An alanine near the start of a helix, offering little more than a methyl group and its backbone, sits at the heart of an arginine-rich site on the CRISPR-associated endoribonuclease Cas2 from Hyphomicrobiales. Its partner here is a 66-residue minibinder. Nothing has been measured at the bench: all structures and effects on binding are a model's predictions.

Target sequence: MAREHLFVFCYDVASAKARRRMAELLESTGTRVQQSVFEVRTTAARAQALLRRLGQERHVGDSVRMYCLTEEGRARSAASGGAPIPERSEFWLL

Starting binder: MIARAFLYGMTLEEKIEEVRDNIRELERSVERYKKEGTEEAREEIPILREALRFFRNMLRSLEAQA

Backbone model:
């Protein structure tokens, strides 16, 4: 079975309609952590398909980015205010 | 060829197997949507096939390094 990773999706798009469509797609699969930033734990296959689906909503000048965090990268991440960075829930207290 | 971020830190053999696993998942998804037969499912199949081409090209590149 394909491994799951933590992906960060972010977009910078001009159209309010496109922004709403992208948020709807991402809310069904992940967690909104900023207005246009989502964290999604899924396989590379599903993440690539999601990136292509988001790309269908793009117009000239718009951008969508996807970053893959390693487990070490996630563990070294931090936040101030808002939702905390997700932990490895099963083992973070051990 | 530069490895994709989700493959970083893997050996060549591990990269090949990981990419094959992602291809199998996409292939199963395409078959599931084909059996479902709804208009929504039909619209998803081209997206999945584009992702398949991406991973299949990556696999060919990795296998050339073996």
């Amino acid at each position: 079975m394909a491994r799951e990773h933590l992906f960060v999706f972010c977009y910078d798009v001009a159209s309010a309609k496109a922004r709403r469509r992208m948020a709807e797609l991402l809310e069904s699969t992940g967690t909104r952590v900023q207005q246009s930033v989502f964290e999604v734990r899924t396989t590379a296959a599903r993440a690539q398909a999601l990136l292509r689906r988001l790309g269908q909503e793009r117009h000239v000048g718009d951008s969508v980015r996807m970053y893959c965090l390693t487990e070490e990268g996630r563990a070294r991440s931090a936040a101030s205010g808002g939702a905390p960075i997700p932990e490895r829930s099963e083992f973070w207290l051990l | 060829m530069i490895a994709r971020a989700f493959l970083y830190g893997m050996t060549l053999e591990e990269k090949i197997e990981e990419v094959r696993d992602n291809i199998r998942e996409l292939e199963r998804s395409v078959e599931r949507y084909k059996k479902e037969g709804t208009e929504e499912a039909r619209e998803e199949i081209p997206i999945l096939r584009e992702a398949l081409r991406f991973f299949r090209n990556m696999l060919r590149s990795l296998e050339a390094q073996a």

That alanine is the target's Ala45, and its helix also carries Ala44, Arg46, Gln48, Ala49, Arg52, Arg53 and Gln56. The binder meets the site with a loop and two helices. Each design is made from the current lead, the best so far, which at first is the starting binder. Mutations are always in the binder.

Problem: What do Glu50Gly and Phe55Tyr, both in helix 2, do together?

Solution: The modelled interaction gets much weaker. Glu50 lies against the target's Arg52 in a salt bridge, whereas glycine hardly reaches it. Tyr55 keeps the phenylalanine's contacts with target Ala44, Ala45 and Gln48 and adds a hydrogen bond to the Ala44 backbone. Either mutation could be responsible.

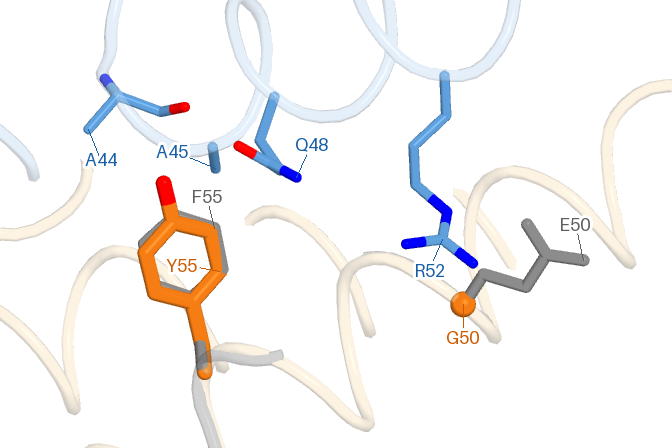
Phe55Tyr and Glu50Gly beside target Ala44, Ala45, Gln48 and Arg52, with old side chains gray, new ones orange and target residues blue. Dashes in these pictures mark polar contacts in a single prediction; the description keeps to bonds found in a majority of the models.

Problem: How does the binder fare with Glu25Arg in helix 1 and Ala51Asn in helix 2?

Solution: There is a large predicted loss, and the binder cannot be placed reliably. In the current lead, Glu25 hydrogen-bonds to target Thr43 and pairs with Arg46, while Ala51 grazes target Gln48, Ala49 and Arg52. Arginine may repel Arg46, and asparagine may crowd a tight space.

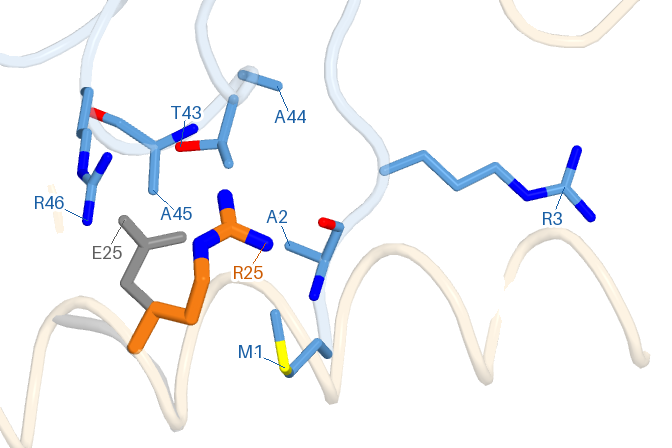
Glu25Arg laid onto the current lead's pose, near target Thr43 and Arg46.

Problem: What follows from Ser29Glu and Glu36Arg in helix 1?

Solution: Predicted binding is about the same, and neither mutation is kept. Neither original residue has a lasting contact with the target. Glu29 only brushes target Arg46 and Arg36 stays unengaged, which probably explains why the new charges matter so little.

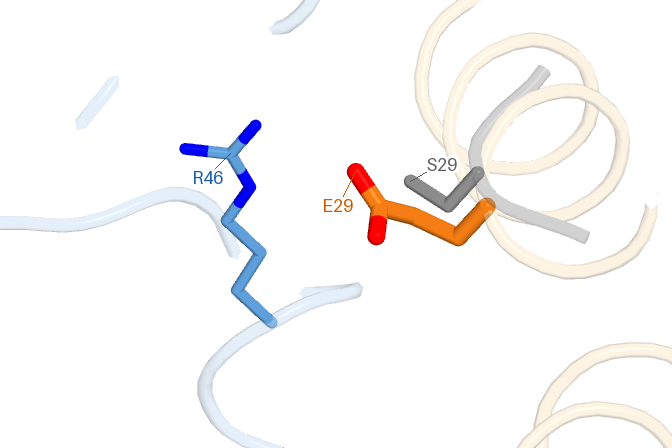
Ser29Glu beside target Arg46.

Problem: What if Leu26Trp in helix 1 is combined with Glu50Asp?

Solution: The modelled interaction weakens sharply, leaving no dependable structure of the complex. Leu26 rests on target Ala45, where tryptophan may be too bulky. Aspartate keeps the charge of Glu50 but is a carbon shorter, so it may reach target Arg52 less well.

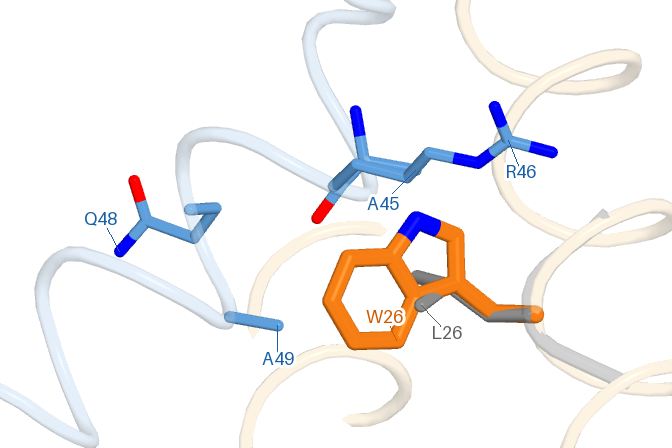
Leu26Trp overlaid on the current lead's pose, with target Ala45, Arg46, Gln48 and Ala49.

Problem: How do Phe6Leu in the loop and Glu50Gln affect the design?

Solution: They bring a large predicted loss, with the binder's position uncertain. Phe6 had nestled against target His5 and Ala44. Leucine lacks its flat ring, and neutral glutamine cannot form the salt bridge to target Arg52, but their shares of the loss cannot be separated.

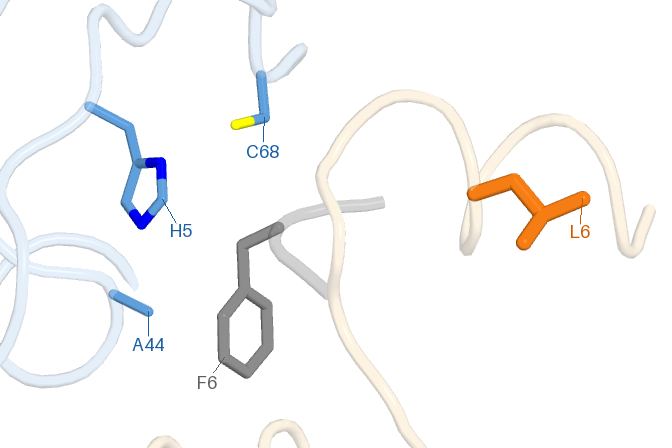
Phe6Leu laid onto the current lead's pose, near target His5, Ala44 and Cys68.

Problem: What comes of Ile47Asn and Phe55Leu in helix 2?

Solution: Modelled binding is far weaker, and no trustworthy arrangement emerges. Ile47 had covered target Ala49, Arg53 and Gln56, and Phe55 the patch at Ala44, Ala45 and Gln48. A polar residue at one position and a smaller one at the other plausibly erode the helix's hydrophobic fit.

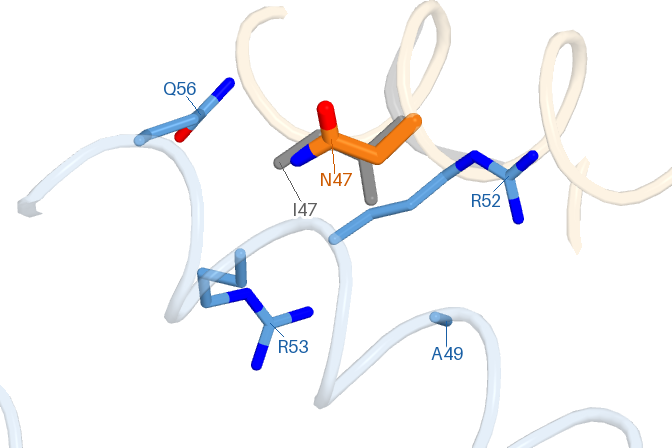
Ile47Asn overlaid on the current lead's pose, with target Ala49, Arg52, Arg53 and Gln56.

Problem: What happens when helix 1 takes Glu18Tyr and Asn22Trp?

Solution: A large predicted loss results, without a reliable placement. The original residues hydrogen-bond to the target's backbone, Glu18 at Arg3 and Asn22 at Ala44 and Ala45. Such bonds need a close, well-aligned approach, which large aromatic rings probably cannot reproduce.

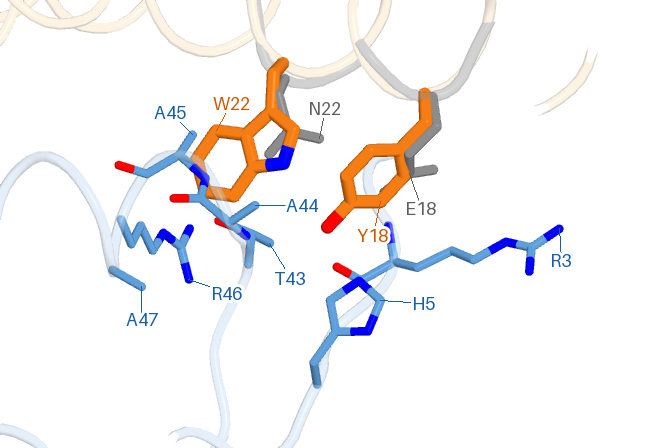
Asn22Trp and Glu18Tyr laid onto the current lead's pose, near target Arg3, His5, Ala44 and Ala45.

Problem: What does Leu26Tyr do alone?

Solution: It makes the modelled interaction much weaker, and the binding geometry becomes uncertain. Leucine's contact is with target Ala45. Both this design and the one containing tryptophan suggest that the space there suits an aliphatic side chain but not a large ring.

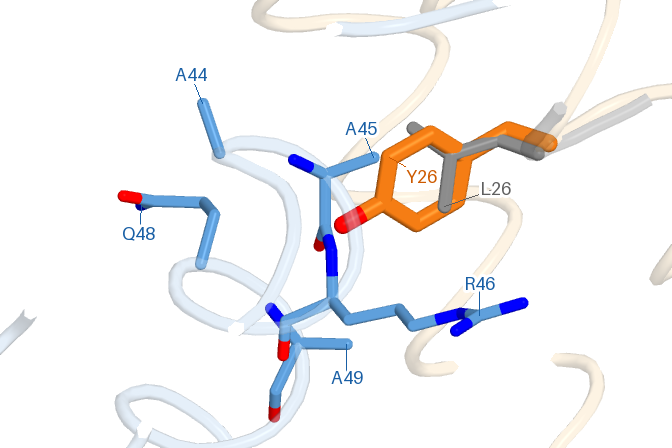
Leu26Tyr overlaid on the current lead's pose, around target Ala45 and Ala49.

Problem: How does the loop mutation Phe6Met fare?

Solution: It gives a predicted loss. Methionine keeps the contact with target Ala44 but exchanges His5 for Cys68. Meanwhile the binder's Glu18 gives up its packing and backbone bond at target Arg3 and hydrogen-bonds to His5. A flexible chain may hold this corner less well than a rigid ring.

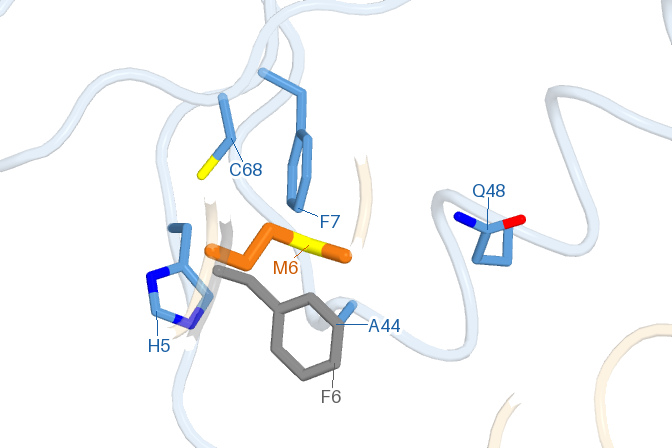
Phe6Met among target His5, Ala44 and Cys68.

Problem: What is the effect of Glu25Met with Ile47Asn?

Solution: Predicted binding falls steeply, and the model cannot settle on a placement. Methionine cannot replace glutamate's polar bonds to target Thr43 and Arg46, and asparagine offers less nonpolar surface to target Ala49 and Arg53. Neither effect is isolated.

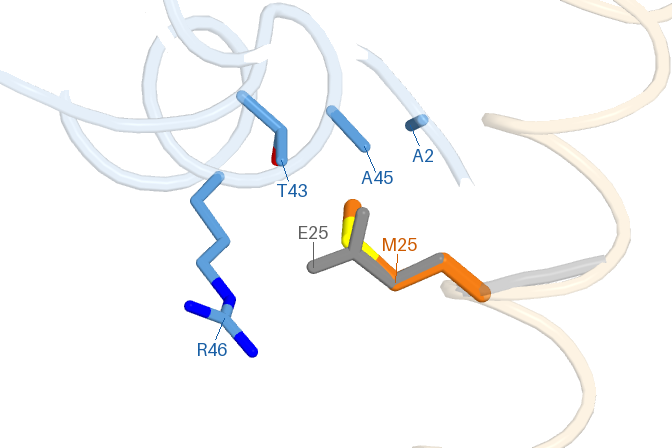
Glu25Met laid onto the current lead's pose, near target Thr43 and Arg46.

Problem: What does Phe55Tyr do by itself?

Solution: The predicted loss is large. Tyrosine stays against target Ala44 and Ala45 and hydrogen-bonds to their backbone, but no longer lies against Gln48. The binder's Glu18 also switches its hydrogen bond from target Arg3 to His5. The new bonds may not repay the cost of fitting in a hydroxyl and stripping its water.

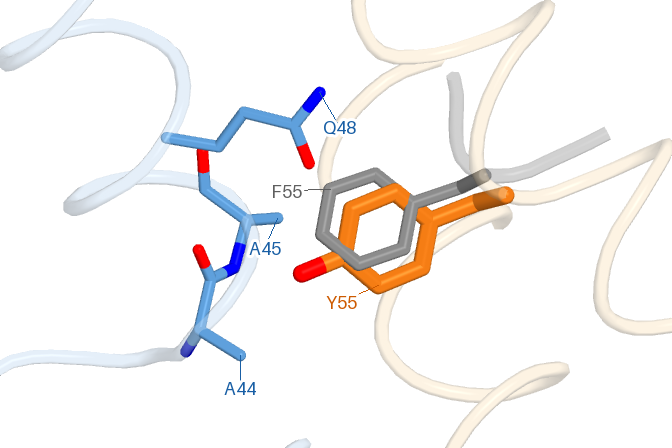
Phe55Tyr beside target Ala44, Ala45 and Gln48.

Problem: What follows from Glu44Asn in helix 2?

Solution: The modelled interaction gets stronger, and this design becomes the current lead. The binder's Glu44 forms a salt bridge with target Arg53, which asparagine only skims. The contacts do not explain the gain, though they show that this salt bridge is dispensable in the model.

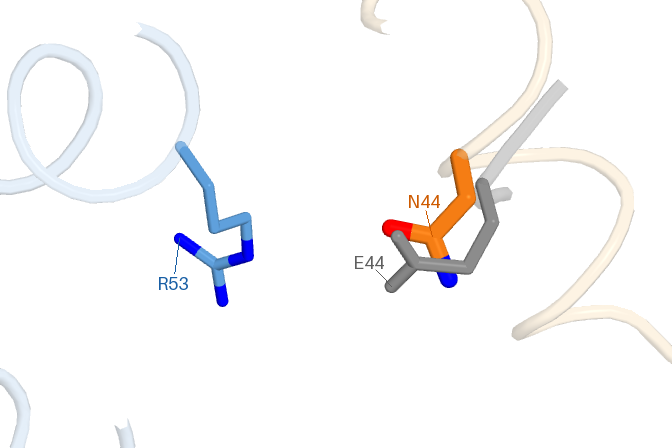
Glu44Asn beside target Arg53.

Problem: With Asn44 carried forward, what does Glu25Asp do?

Solution: It causes a large predicted loss. Aspartate retains the hydrogen bond to target Thr43 and the salt bridge to Arg46, but loses glutamate's snug packing against both. Side-chain length therefore seems to matter here even when charge is preserved.

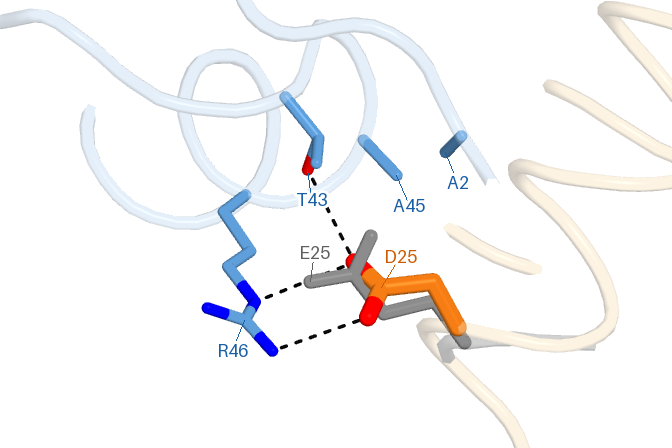
Glu25Asp with target Thr43 and Arg46.

Problem: How do Ser29Asp and Tyr33Leu in helix 1 compare with the current lead?

Solution: The modelled interaction is essentially unchanged, so the pair is set aside. From previously unengaged positions, Asp29 forms a salt bridge with target Arg46 and Leu33 brushes target Leu94. The binder's Arg32 also comes close to Arg46, and that repulsion may offset the new attraction.

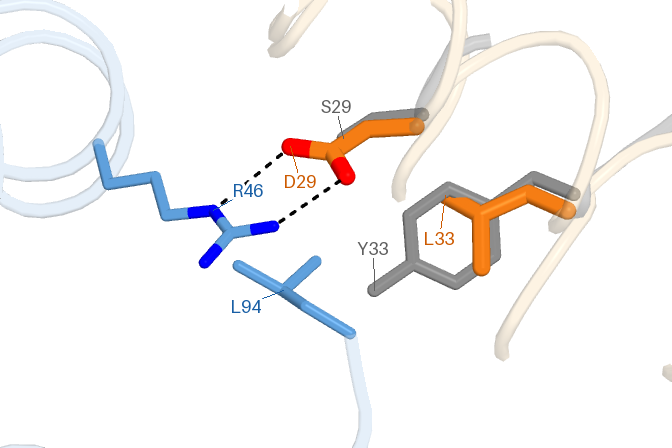
Ser29Asp and Tyr33Leu with target Arg46 and Leu94.

Problem: What does Phe55Tyr do in a binder that carries Asn44?

Solution: Modelled binding is again much weaker. Tyrosine hydrogen-bonds to the backbone of target Ala44 and Ala45, and a hydrogen bond replaces the packing against Gln48. The binder's Ile47 also slips off target Gln56. Extra polar bonds appear a poor exchange for phenylalanine's fit.

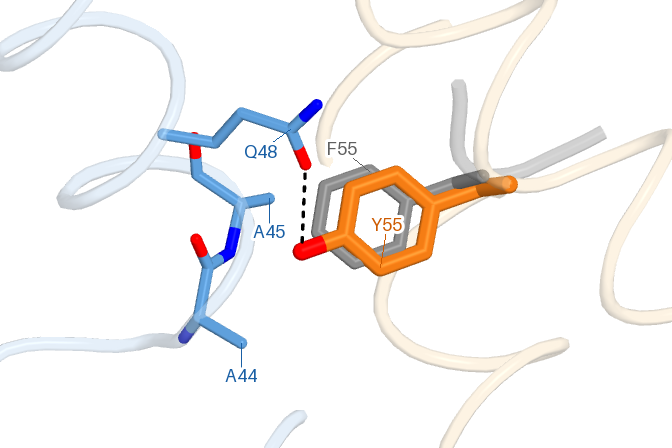
Phe55Tyr near target Ala44, Ala45 and Gln48.

Problem: What happens when Tyr33Leu is paired with Leu48Ile in helix 2?

Solution: The result is a predicted gain, and both mutations join the current lead. Position 33 has no lasting target contact before or after, and position 48 still only grazes target Ala49. Elsewhere, the binder's Ala51 takes over from Ile47 against Ala49, and its Asp21 gains a hydrogen bond to the backbone of target Met1. A small resettling of the helices may be the cause, but neither mutation can be credited alone.

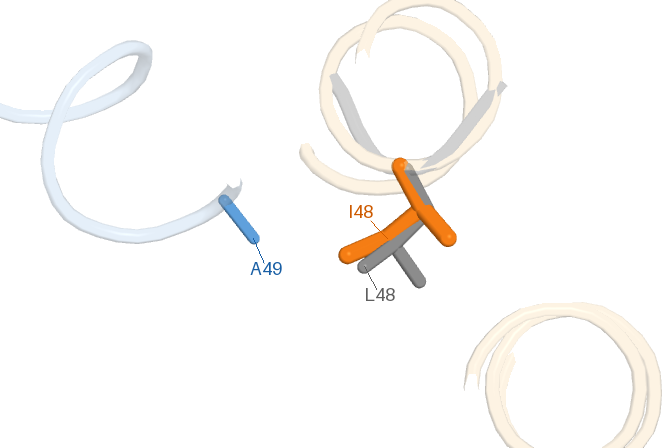
Leu48Ile beside target Ala49.

The best design overall carries Tyr33Leu, Glu44Asn and Leu48Ile. Its predicted binding is stronger than the starting binder's, and its interface is modelled with confidence.

Final binder: MIARAFLYGMTLEEKIEEVRDNIRELERSVERLKKEGTEEARENIPIIREALRFFRNMLRSLEAQA

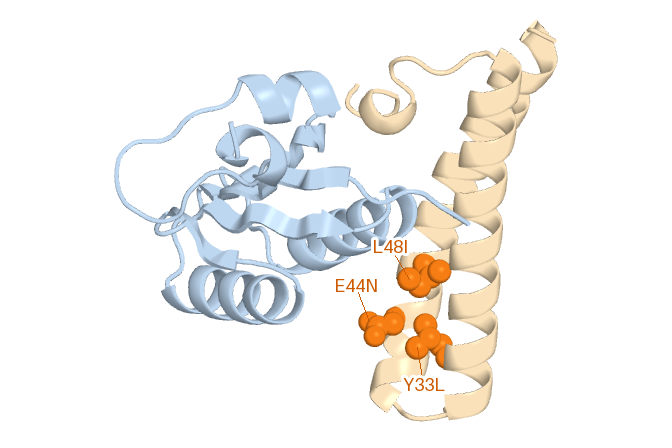
The final complex, with the target pale blue, the binder pale orange and the side chains from Tyr33Leu, Glu44Asn and Leu48Ile as orange spheres.

The predictions favor a close hydrophobic fit around target Ala44 and Ala45, supplied by the binder's Phe6, Leu26 and Phe55, with a compact Asn22 bonding to the target's backbone. Further along, the binder's Ile47, Ala51 and Phe54 cover the target helix from Gln48 to Gln56. Glutamates meet the surrounding target arginines: Glu18 with Arg3, Glu25 with Arg46 and Glu50 with Arg52. Single mutations support the choices at binder positions 6, 25, 26 and 55, while the evidence at 18, 22, 47, 50 and 51 comes from pairs, and 54 is untested.

The changes to avoid are a large ring at 26, a hydroxyl on the ring at 55, a shorter acid at 25 and methionine at 6. An added hydrogen bond or salt bridge does not guarantee stronger modelled binding. The predictions instead favor keeping the central residues and adjusting the margins, with a neutral asparagine at 44 and the aliphatic pair Leu33 and Ile48.